A tryptophan on a loop of the target, a bacterial MIP18 family-like domain-containing protein, offered a broad aromatic face among nonpolar side chains, acidic residues and exposed backbone. A 74-residue helical minibinder was set against this site, and a series of its variants was ranked. All structures were computer models, and the effects on binding were predicted by scoring their interfaces, with nothing measured.

Target: MEEKPGSNRPIWLSETTHPELSTELKTKLSEIVDPEIGFNIIQLGLVRNVTLDDERAIIKMILTTPFCPYGPSMLEETRVKAEEALGRPTSIDFGVDPWDFSMVEEGLMDDWGLY

Starting binder: SEIMRLLGMLSEQDAKNARMLVRFMRRIFRRNPLRRAMELSRRFLEVFVSKMSPRSARIVRRIHDIAMRELKNQ

Modelled complex:
């Protein structure tokens, strides 16, 4: 299976190992909106990776800006919704990698009606 | 417009990044109190310019200043 060169949209390990659960997880996590920007965490590419086995799941997540006042609540909401979707204990691996526009869902960058 | 002129001075990729910055600023100003929106917009500016040449960064900062003034007057 070839890696996708040049893409900064996140590709989760769980998409290979658990494709159906990953689809359900994306749908569930799309419900979580960054209240300051108005896009959901999947559209913004904030969920960088998901790994899971029979015992637990780990979600690597970042935020668009440092010091976001909604960060803690979005991280906890992500953990809770992911636990619900995956049916197993889930933890968040909070990353400090800087976010940038290359992480945004492809269609989101097109056709915004500006300039 | 002045923003359109400044966009024309950038590479294709830097112009796309600058347009995305302005799009984020519009959303931020619609969803946040003015002081917070200005703070967030400045933080996003630094994200966008961090990988640009000094020349491109100067142009994008100017675009940001103009957009900021327009949005503050809404």
């Amino acid at each position: 299976m070839e890696e996708k060169p040049g893409s900064n949209r996140p590709i989760w390990l769980s998409e290979t190992t658990h494709p159906e659960l990953s689809t359900e997880l994306k749908t569930k996590l799309s419900e979580i909106v960054d209240p300051e920007i108005g896009f959901n965490i999947i559209q913004l590419g904030l969920v960088r990776n998901v790994t899971l086995d029979d015992e637990r799941a780990i979600i690597k997540m970042i935020l668009t800006t440092p010091f976001c006042p909604y960060g803690p609540s979005m991280l906890e909401e992500t953990r809770v919704k992911a636990e619900e979707a995956l049916g197993r204990p889930t933890s968040i691996d909070f990353g400090v990698d800087p976010w940038d526009f290359s992480m945004v869902e492809e269609g989101l960058m097109d056709d915004w009606g500006l300039y | 417009s002045e923003i359109m002129r400044l966009l024309g001075m950038l590479s294709e990729q830097d112009a796309k990044n600058a347009r995305m910055l302005v799009r984020f600023m519009r959303r931020i100003f619609r969803r946040n109190p003015l002081r917070r929106a200005m703070e967030l917009s400045r933080r996003f500016l630094e994200v966008f310019v961090s990988k640009m040449s000094p020349r491109s960064a100067r142009i994008v900062r100017r675009i940001h200043d103009i957009a900021m003034r327009e949005l503050k007057n809404q």

That tryptophan, W99, met F24 from the binder's helix 2 and F44 and V47 from its helix 3. Binder R27, R31 and N32 hydrogen-bonded to the target's P35–G38 backbone, binder R36 and K51 formed salt bridges with target E36 and D100, and helix 1 rested against target Y115. Each step applied one edit to the template, the best design up to that point.

## Step 1: R27N

R27N, in helix 2, improved the modelled interface and entered the template. The arginine had lain against target I37 and F39 and hydrogen-bonded to the G38 backbone. Asparagine still touched F39 but bonded to the I37 backbone, suggesting that a short amide suited the distance to this loop. Binder R23 and K51 also gained salt bridges to target D111 and E3, respectively.

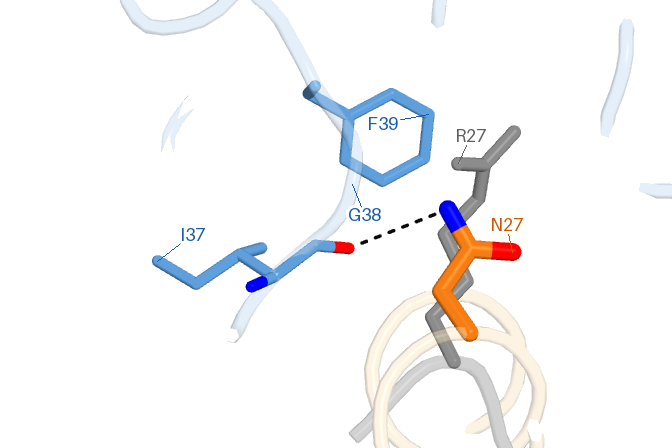
R27N beside target I37, G38 and F39, with the old side chain in gray, the new one in orange and target residues in blue. Throughout, dashed lines are the polar contacts of just the one model drawn; the text counts only contacts that most of the models share.

## Step 2: M4Q

Predicted binding was about the same with M4Q in helix 1, and the template kept methionine. Glutamine, similar in length but polar, leaned on target Y115 as methionine had. Binder R19 gained a hydrogen bond to the Y115 backbone, perhaps offsetting the loss of the salt bridges to target D111 and E3.

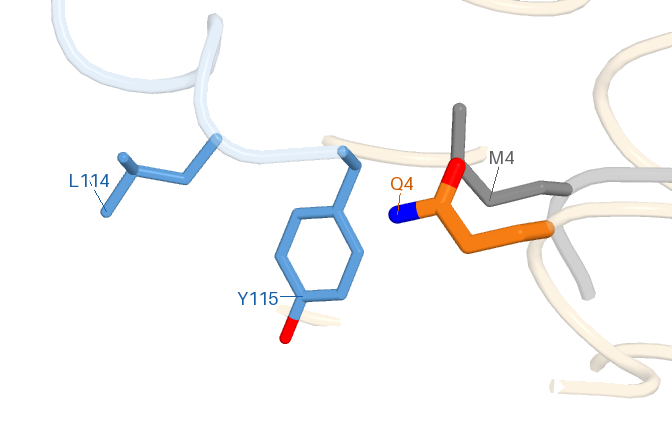
M4Q with target L114 and Y115.

## Step 3: R43Y

The helix 3 edit R43Y was predicted to strengthen binding and was carried forward. In the template, arginine had only grazed target F67. Tyrosine settled against target T65 and P66 and hydrogen-bonded to the T64 backbone. A rigid ring tipped with a hydroxyl probably served this loop better than a flexible, charged chain because it could meet both carbon surface and polar backbone.

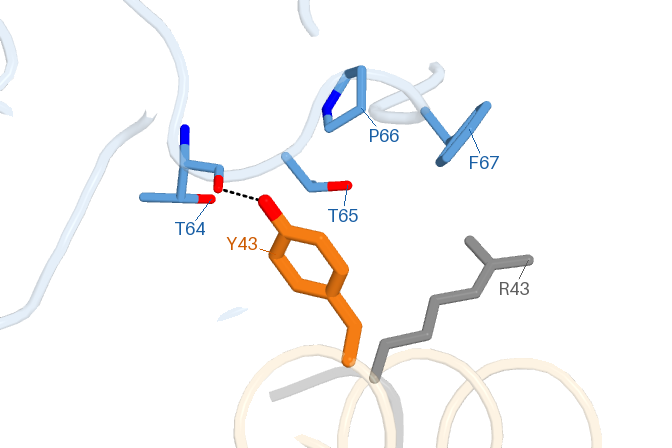
R43Y alongside target T64, T65, P66 and F67.

## Step 4: M20L

M20L, in helix 2, left the modelled interface about as good as before and was not adopted. Methionine had touched target P5, V104 and M109. Leucine retained V104 and M109 while exchanging P5 for F101 and L108. This nonpolar patch appeared to accept either shape of hydrophobic side chain.

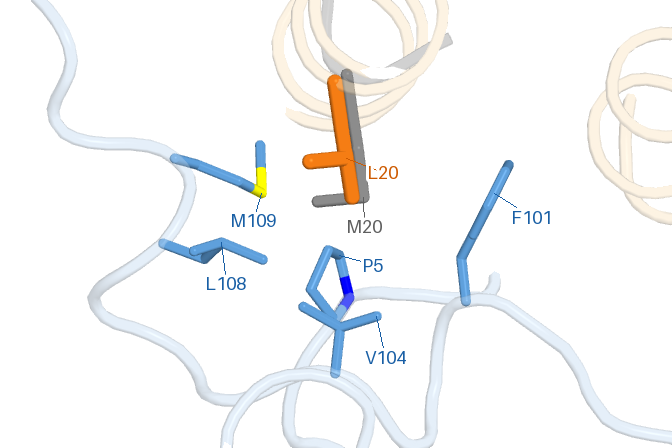
M20L among target P5, F101, V104, L108 and M109.

## Step 5: L40Y

With L40Y in helix 3, the modelled interface deteriorated sharply, so leucine stayed. Leucine had rested on target E36, and tyrosine reached I37 and T65 as well. However, binder Y43, V47 and K51 lost touch with target P66, W99 and F101, respectively. The larger ring may have won its contacts by disturbing the seating of the rest of the helix.

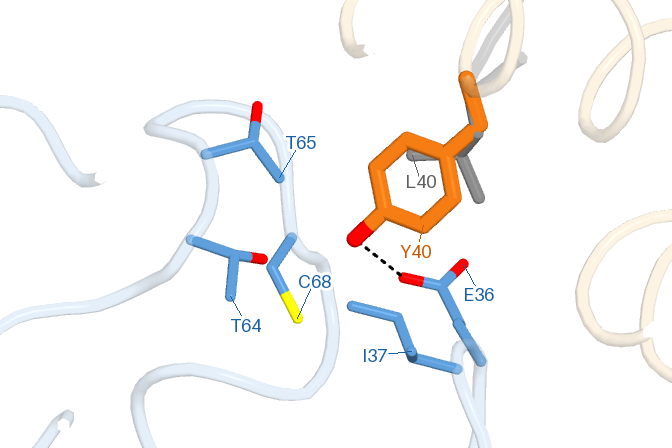
L40Y with target E36, I37, T64, T65 and C68.

## Step 6: F24P

F24P, in helix 2, was predicted to weaken binding greatly and was discarded. Phenylalanine had occupied a hydrophobic pocket of target I37, F39, L44 and W99, of which proline reached only I37 and F39. Proline also lacks the backbone NH needed for helical hydrogen bonding, so strain in the helix probably compounded the poor filling of the pocket.

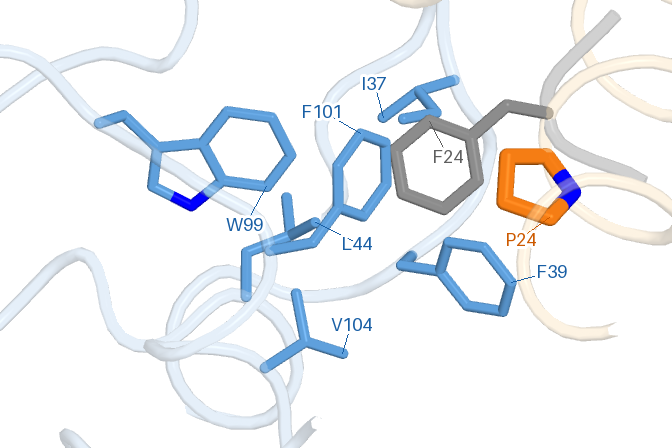
F24P amid target I37, F39, L44, W99, F101 and V104.

## Step 7: I28E

A large deterioration of the modelled interface followed I28E in helix 2, and the template was unchanged. Isoleucine had made only glancing contact with target E36. The variant could not be placed reliably on the target, leaving no new contacts to interpret. Repulsion from target E36, or the cost of burying a charge, was a possible cause.

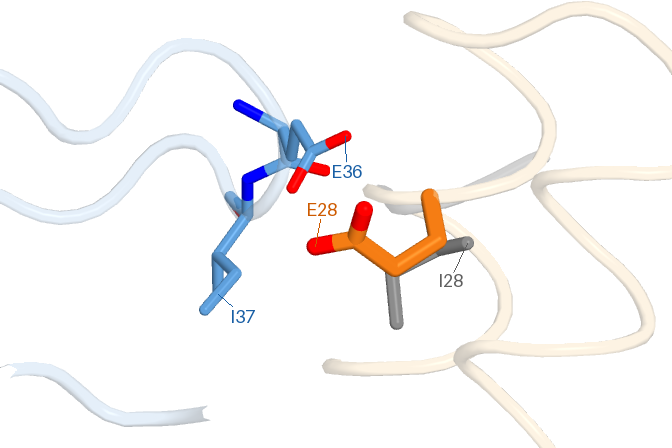
I28E laid onto the earlier design's pose, with target E36 and I37.

## Step 8: M4I

M4I made no appreciable difference to predicted binding and was set aside. Methionine had touched target Y115 from helix 1, whereas the shorter, branched isoleucine found no lasting partner. That contact therefore seemed to contribute little, in keeping with the earlier tolerance of glutamine.

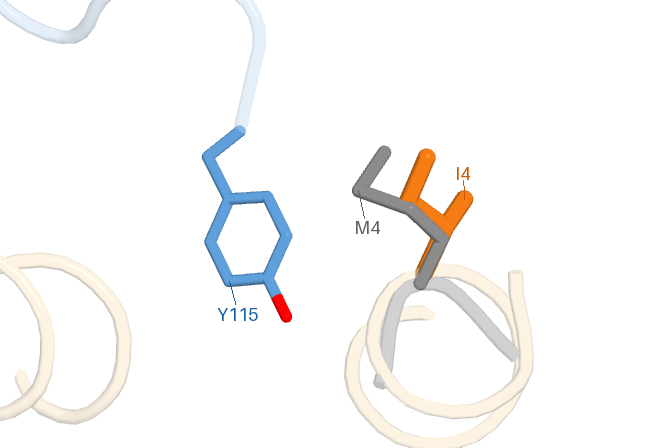
M4I and target Y115.

## Step 9: N27Y

N27Y, in helix 2, was predicted to weaken binding severely, and asparagine remained. Tyrosine lay against target F39 but gave up the hydrogen bond to the I37 backbone. Binder Y43 also lost its bond to target T64, and binder F24 and V47 parted from target L44 and W99. Arginine and asparagine had each bonded to the loop backbone, which a bulky, rigid ring apparently could not do from here.

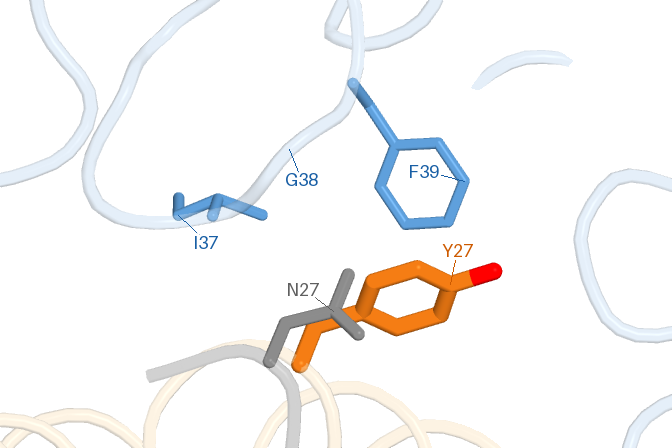
N27Y next to target I37, G38 and F39.

## Step 10: R36E

The modelled interface deteriorated with R36E in helix 3, and the edit was dropped. The binder's arginine had formed a salt bridge with the target's E36, which happened to share its number. The new glutamate held no stable contact with the target. Reversing the charge removed an attraction and may have added repulsion between the carboxylates.

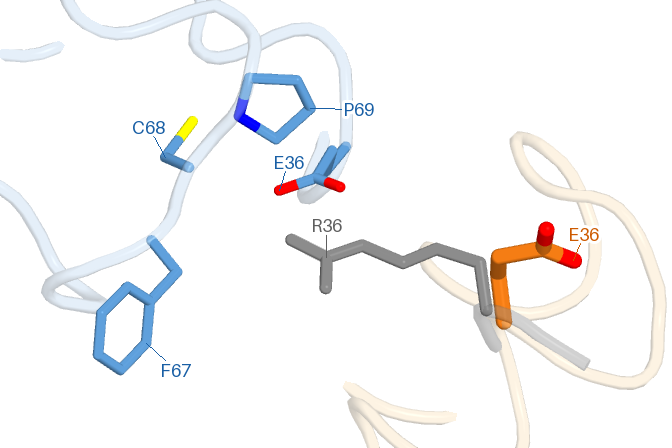
The binder edit R36E with target E36, F67, C68 and P69.

## Step 11: Y43Q

Y43Q, also in helix 3, was predicted to weaken binding, so tyrosine was retained. Glutamine merely brushed target T65, losing the ring's contact with P66 and its hydrogen bond to the T64 backbone. Like arginine before it, glutamine could donate hydrogen bonds, which suggested that tyrosine's advantage lay in its shape and the placement of its polar group.

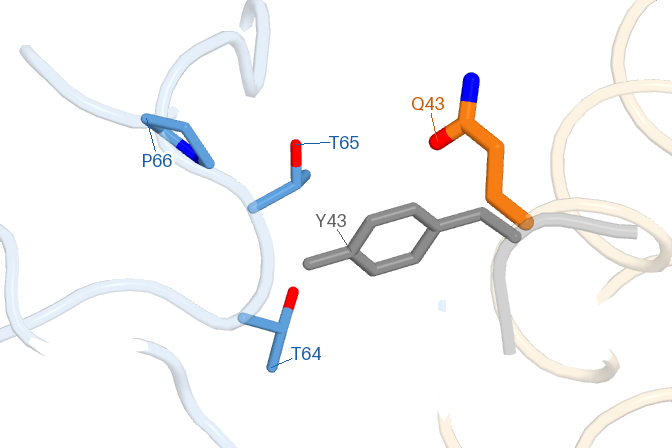
Y43Q beside target T64, T65 and P66.

## Step 12: F44V

F44V, in helix 3, made the modelled interface deteriorate steeply and was not kept. Phenylalanine had spanned target I37, T64 and W99, drawing on separate loops, while valine engaged none of them consistently. Neighbouring binder Y43 also lost contact with target P66. Valine was hydrophobic but apparently too short, and probably left a gap.

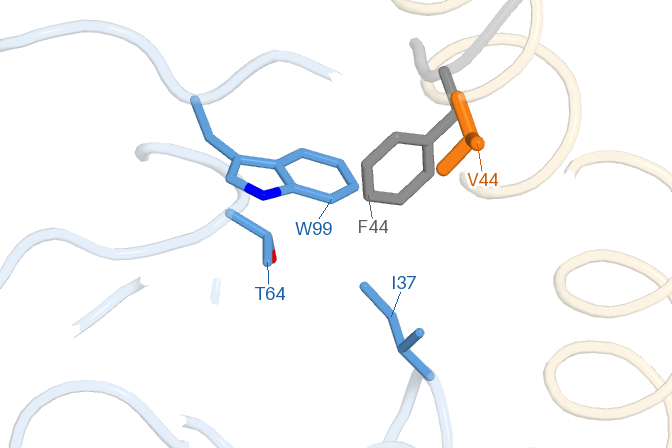
F44V with target I37, T64 and W99.

## Step 13: R23T

Predicted binding held level with R23T in helix 2, and arginine stayed in the template. It had been touching target M109, whereas threonine met F39 and D110 and hydrogen-bonded to the D110 backbone. Target F101 gained binder M20, L21 and F24 as partners and lost K51. The rearrangement seemed to trade one adequate set of contacts for another.

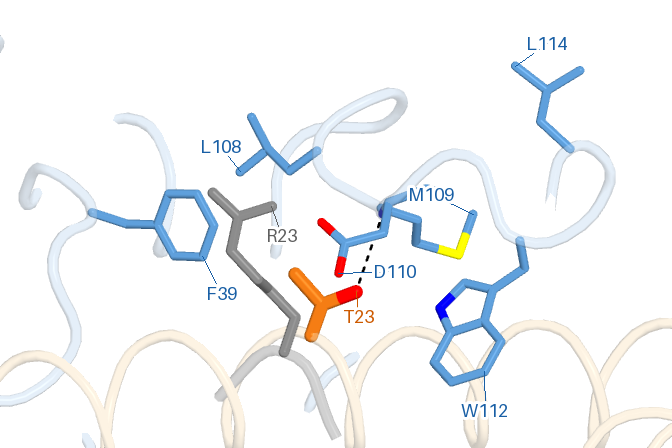
R23T among target F39, L108, M109, D110, W112 and L114.

## Step 14: F24I

F24I was predicted to weaken binding and went no further. Where phenylalanine had reached from helix 2 to target I37, F39, L44 and W99, isoleucine only skimmed I37, F39 and W99. Binder Y43 lost its hydrogen bond to target T64 as well. With its bulk close to the backbone, isoleucine probably could not extend far enough into the pocket.

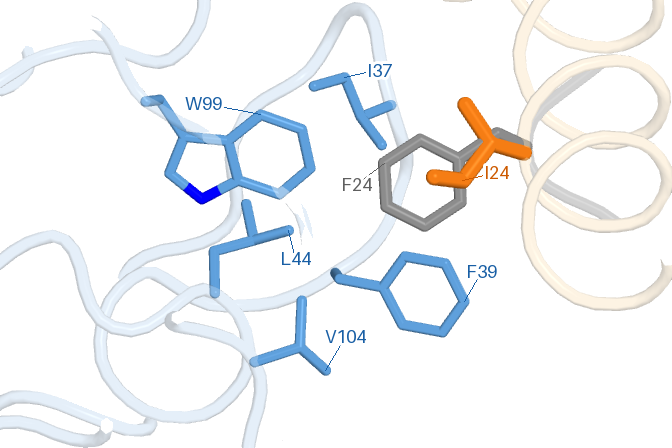
F24I with target I37, F39, L44, W99 and V104.

## Step 15: L7Y

The modelled interface neither improved nor deteriorated appreciably with L7Y in helix 1, and the template stood. Leucine had been in marginal contact with target Y115, and tyrosine made no persistent contact despite its size. As with binder position 4, this part of the helix appeared peripheral to recognition.

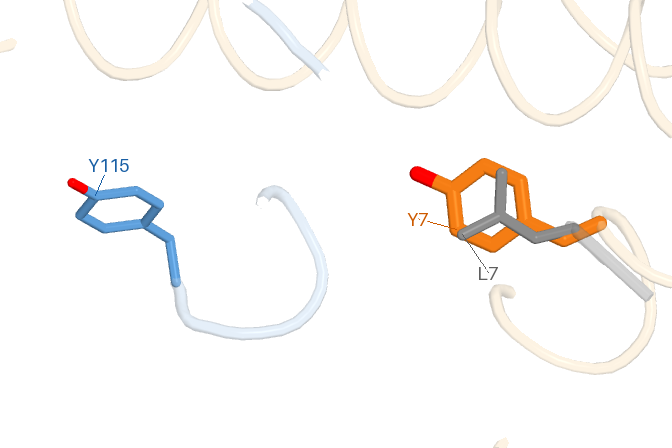
L7Y and target Y115.

## Step 16: F48L

With F48L in helix 3, the modelled interface improved, and this variant became the template. Both side chains touched target F101, but their surroundings differed. Binder M20 and F24 now reached F101, and M20 also met target L108. Binder N17 lost its contacts with target E3 and F101, and binder M4 left Y115. The smaller leucine may have let F101 settle among the nonpolar residues of helix 2.

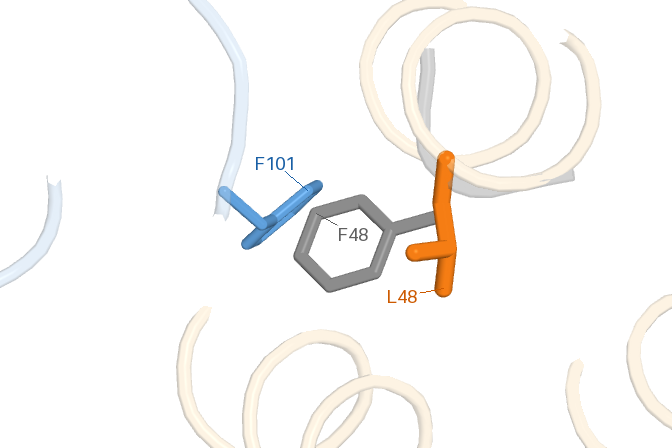
F48L beside target F101.

## Step 17: L48Y

L48Y was predicted to weaken binding, so leucine kept its place in helix 3. Tyrosine still met target F101, and peripheral contacts with target Y115 and E3 returned. However, binder Y43 lost its hydrogen bond to target T64, and binder K51 no longer lay against D100. Since both aromatic residues ranked below leucine, ring bulk here probably compromised the fit elsewhere.

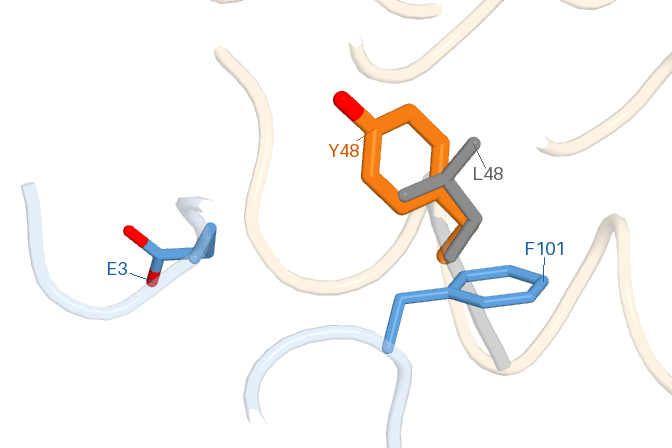
L48Y with target E3 and F101.

## Step 18: F24M

F24M, in helix 2, left predicted binding essentially unchanged, and phenylalanine was retained. Methionine preserved the contacts with target I37, F39, W99 and F101, missing only L44. Set beside proline and isoleucine, which had been tried on an earlier template, it suggested that the pocket needed nonpolar reach more than an aromatic ring as such.

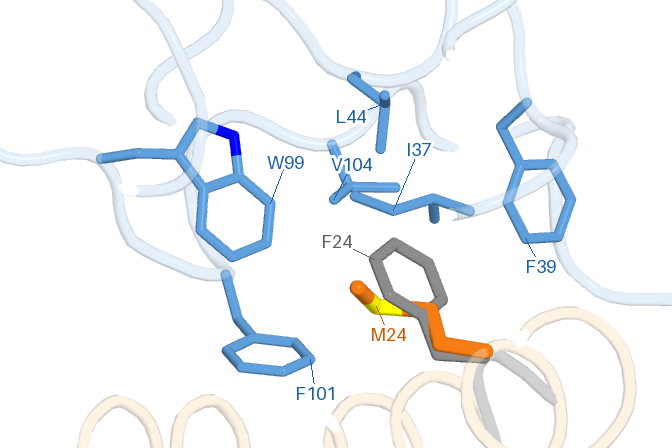
F24M amid target I37, F39, L44, W99, F101 and V104.

## Step 19: R23M

The modelled interface fared about equally well with R23M in helix 2, which was not adopted. In this template, arginine had touched target F39, hydrogen-bonded to the L108 backbone and formed a salt bridge with D111. Methionine instead nestled against target F39, M109 and W112. Nonpolar contact apparently compensated for the lost polar interactions.

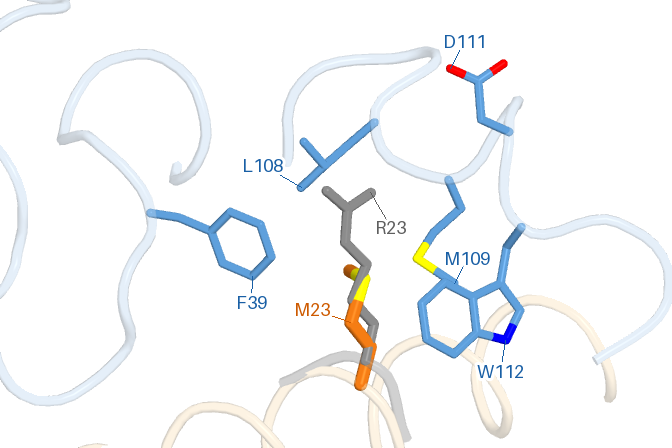
R23M with target F39, L108, M109, D111 and W112.

## The resulting design

The best design of the series carried R27N+R43Y+F48L. It was predicted to bind far better than the starting design, and its interface was modelled with confidence.

Final binder: SEIMRLLGMLSEQDAKNARMLVRFMRNIFRRNPLRRAMELSRYFLEVLVSKMSPRSARIVRRIHDIAMRELKNQ

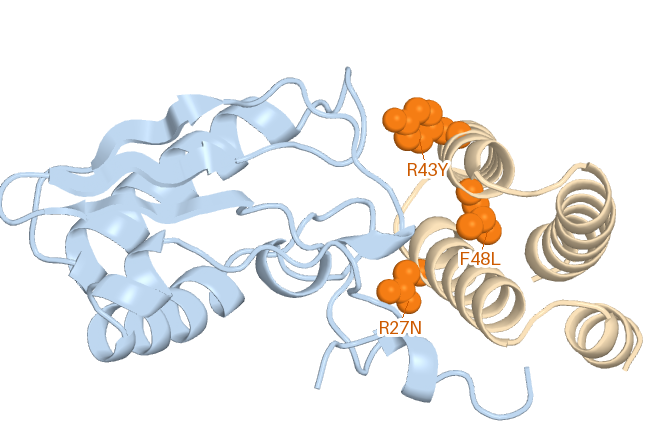
The whole final complex, with the target in pale blue, the binder in pale orange and the side chains of R27N+R43Y+F48L as orange spheres.

## What the target wanted from a binder

The predictions favored a hydrophobic centre built from helices 2 and 3 around target I37, W99 and F101. Binder position 24 needed a far-reaching nonpolar side chain, either phenylalanine or methionine, and position 44 did far better with phenylalanine than with valine. Beside them, leucine was preferred to the aromatic residues tried at positions 40 and 48.

Around that centre, the models favored side chains matched to the target's loops: asparagine at binder position 27 for the I37 backbone, tyrosine at 43 for T64–P66, and arginine at 36 for the charge of target E36. Binder positions 4, 7, 20 and 23 tolerated the alternatives tried without benefiting from them.

The predictions argued against proline or isoleucine at binder position 24, a short side chain at 44, tyrosine at 27, 40 or 48, flexible polar chains at 43, and glutamate at 28 or 36. They rewarded side chains that reached their own part of the target while leaving the central contacts of their neighbours in place.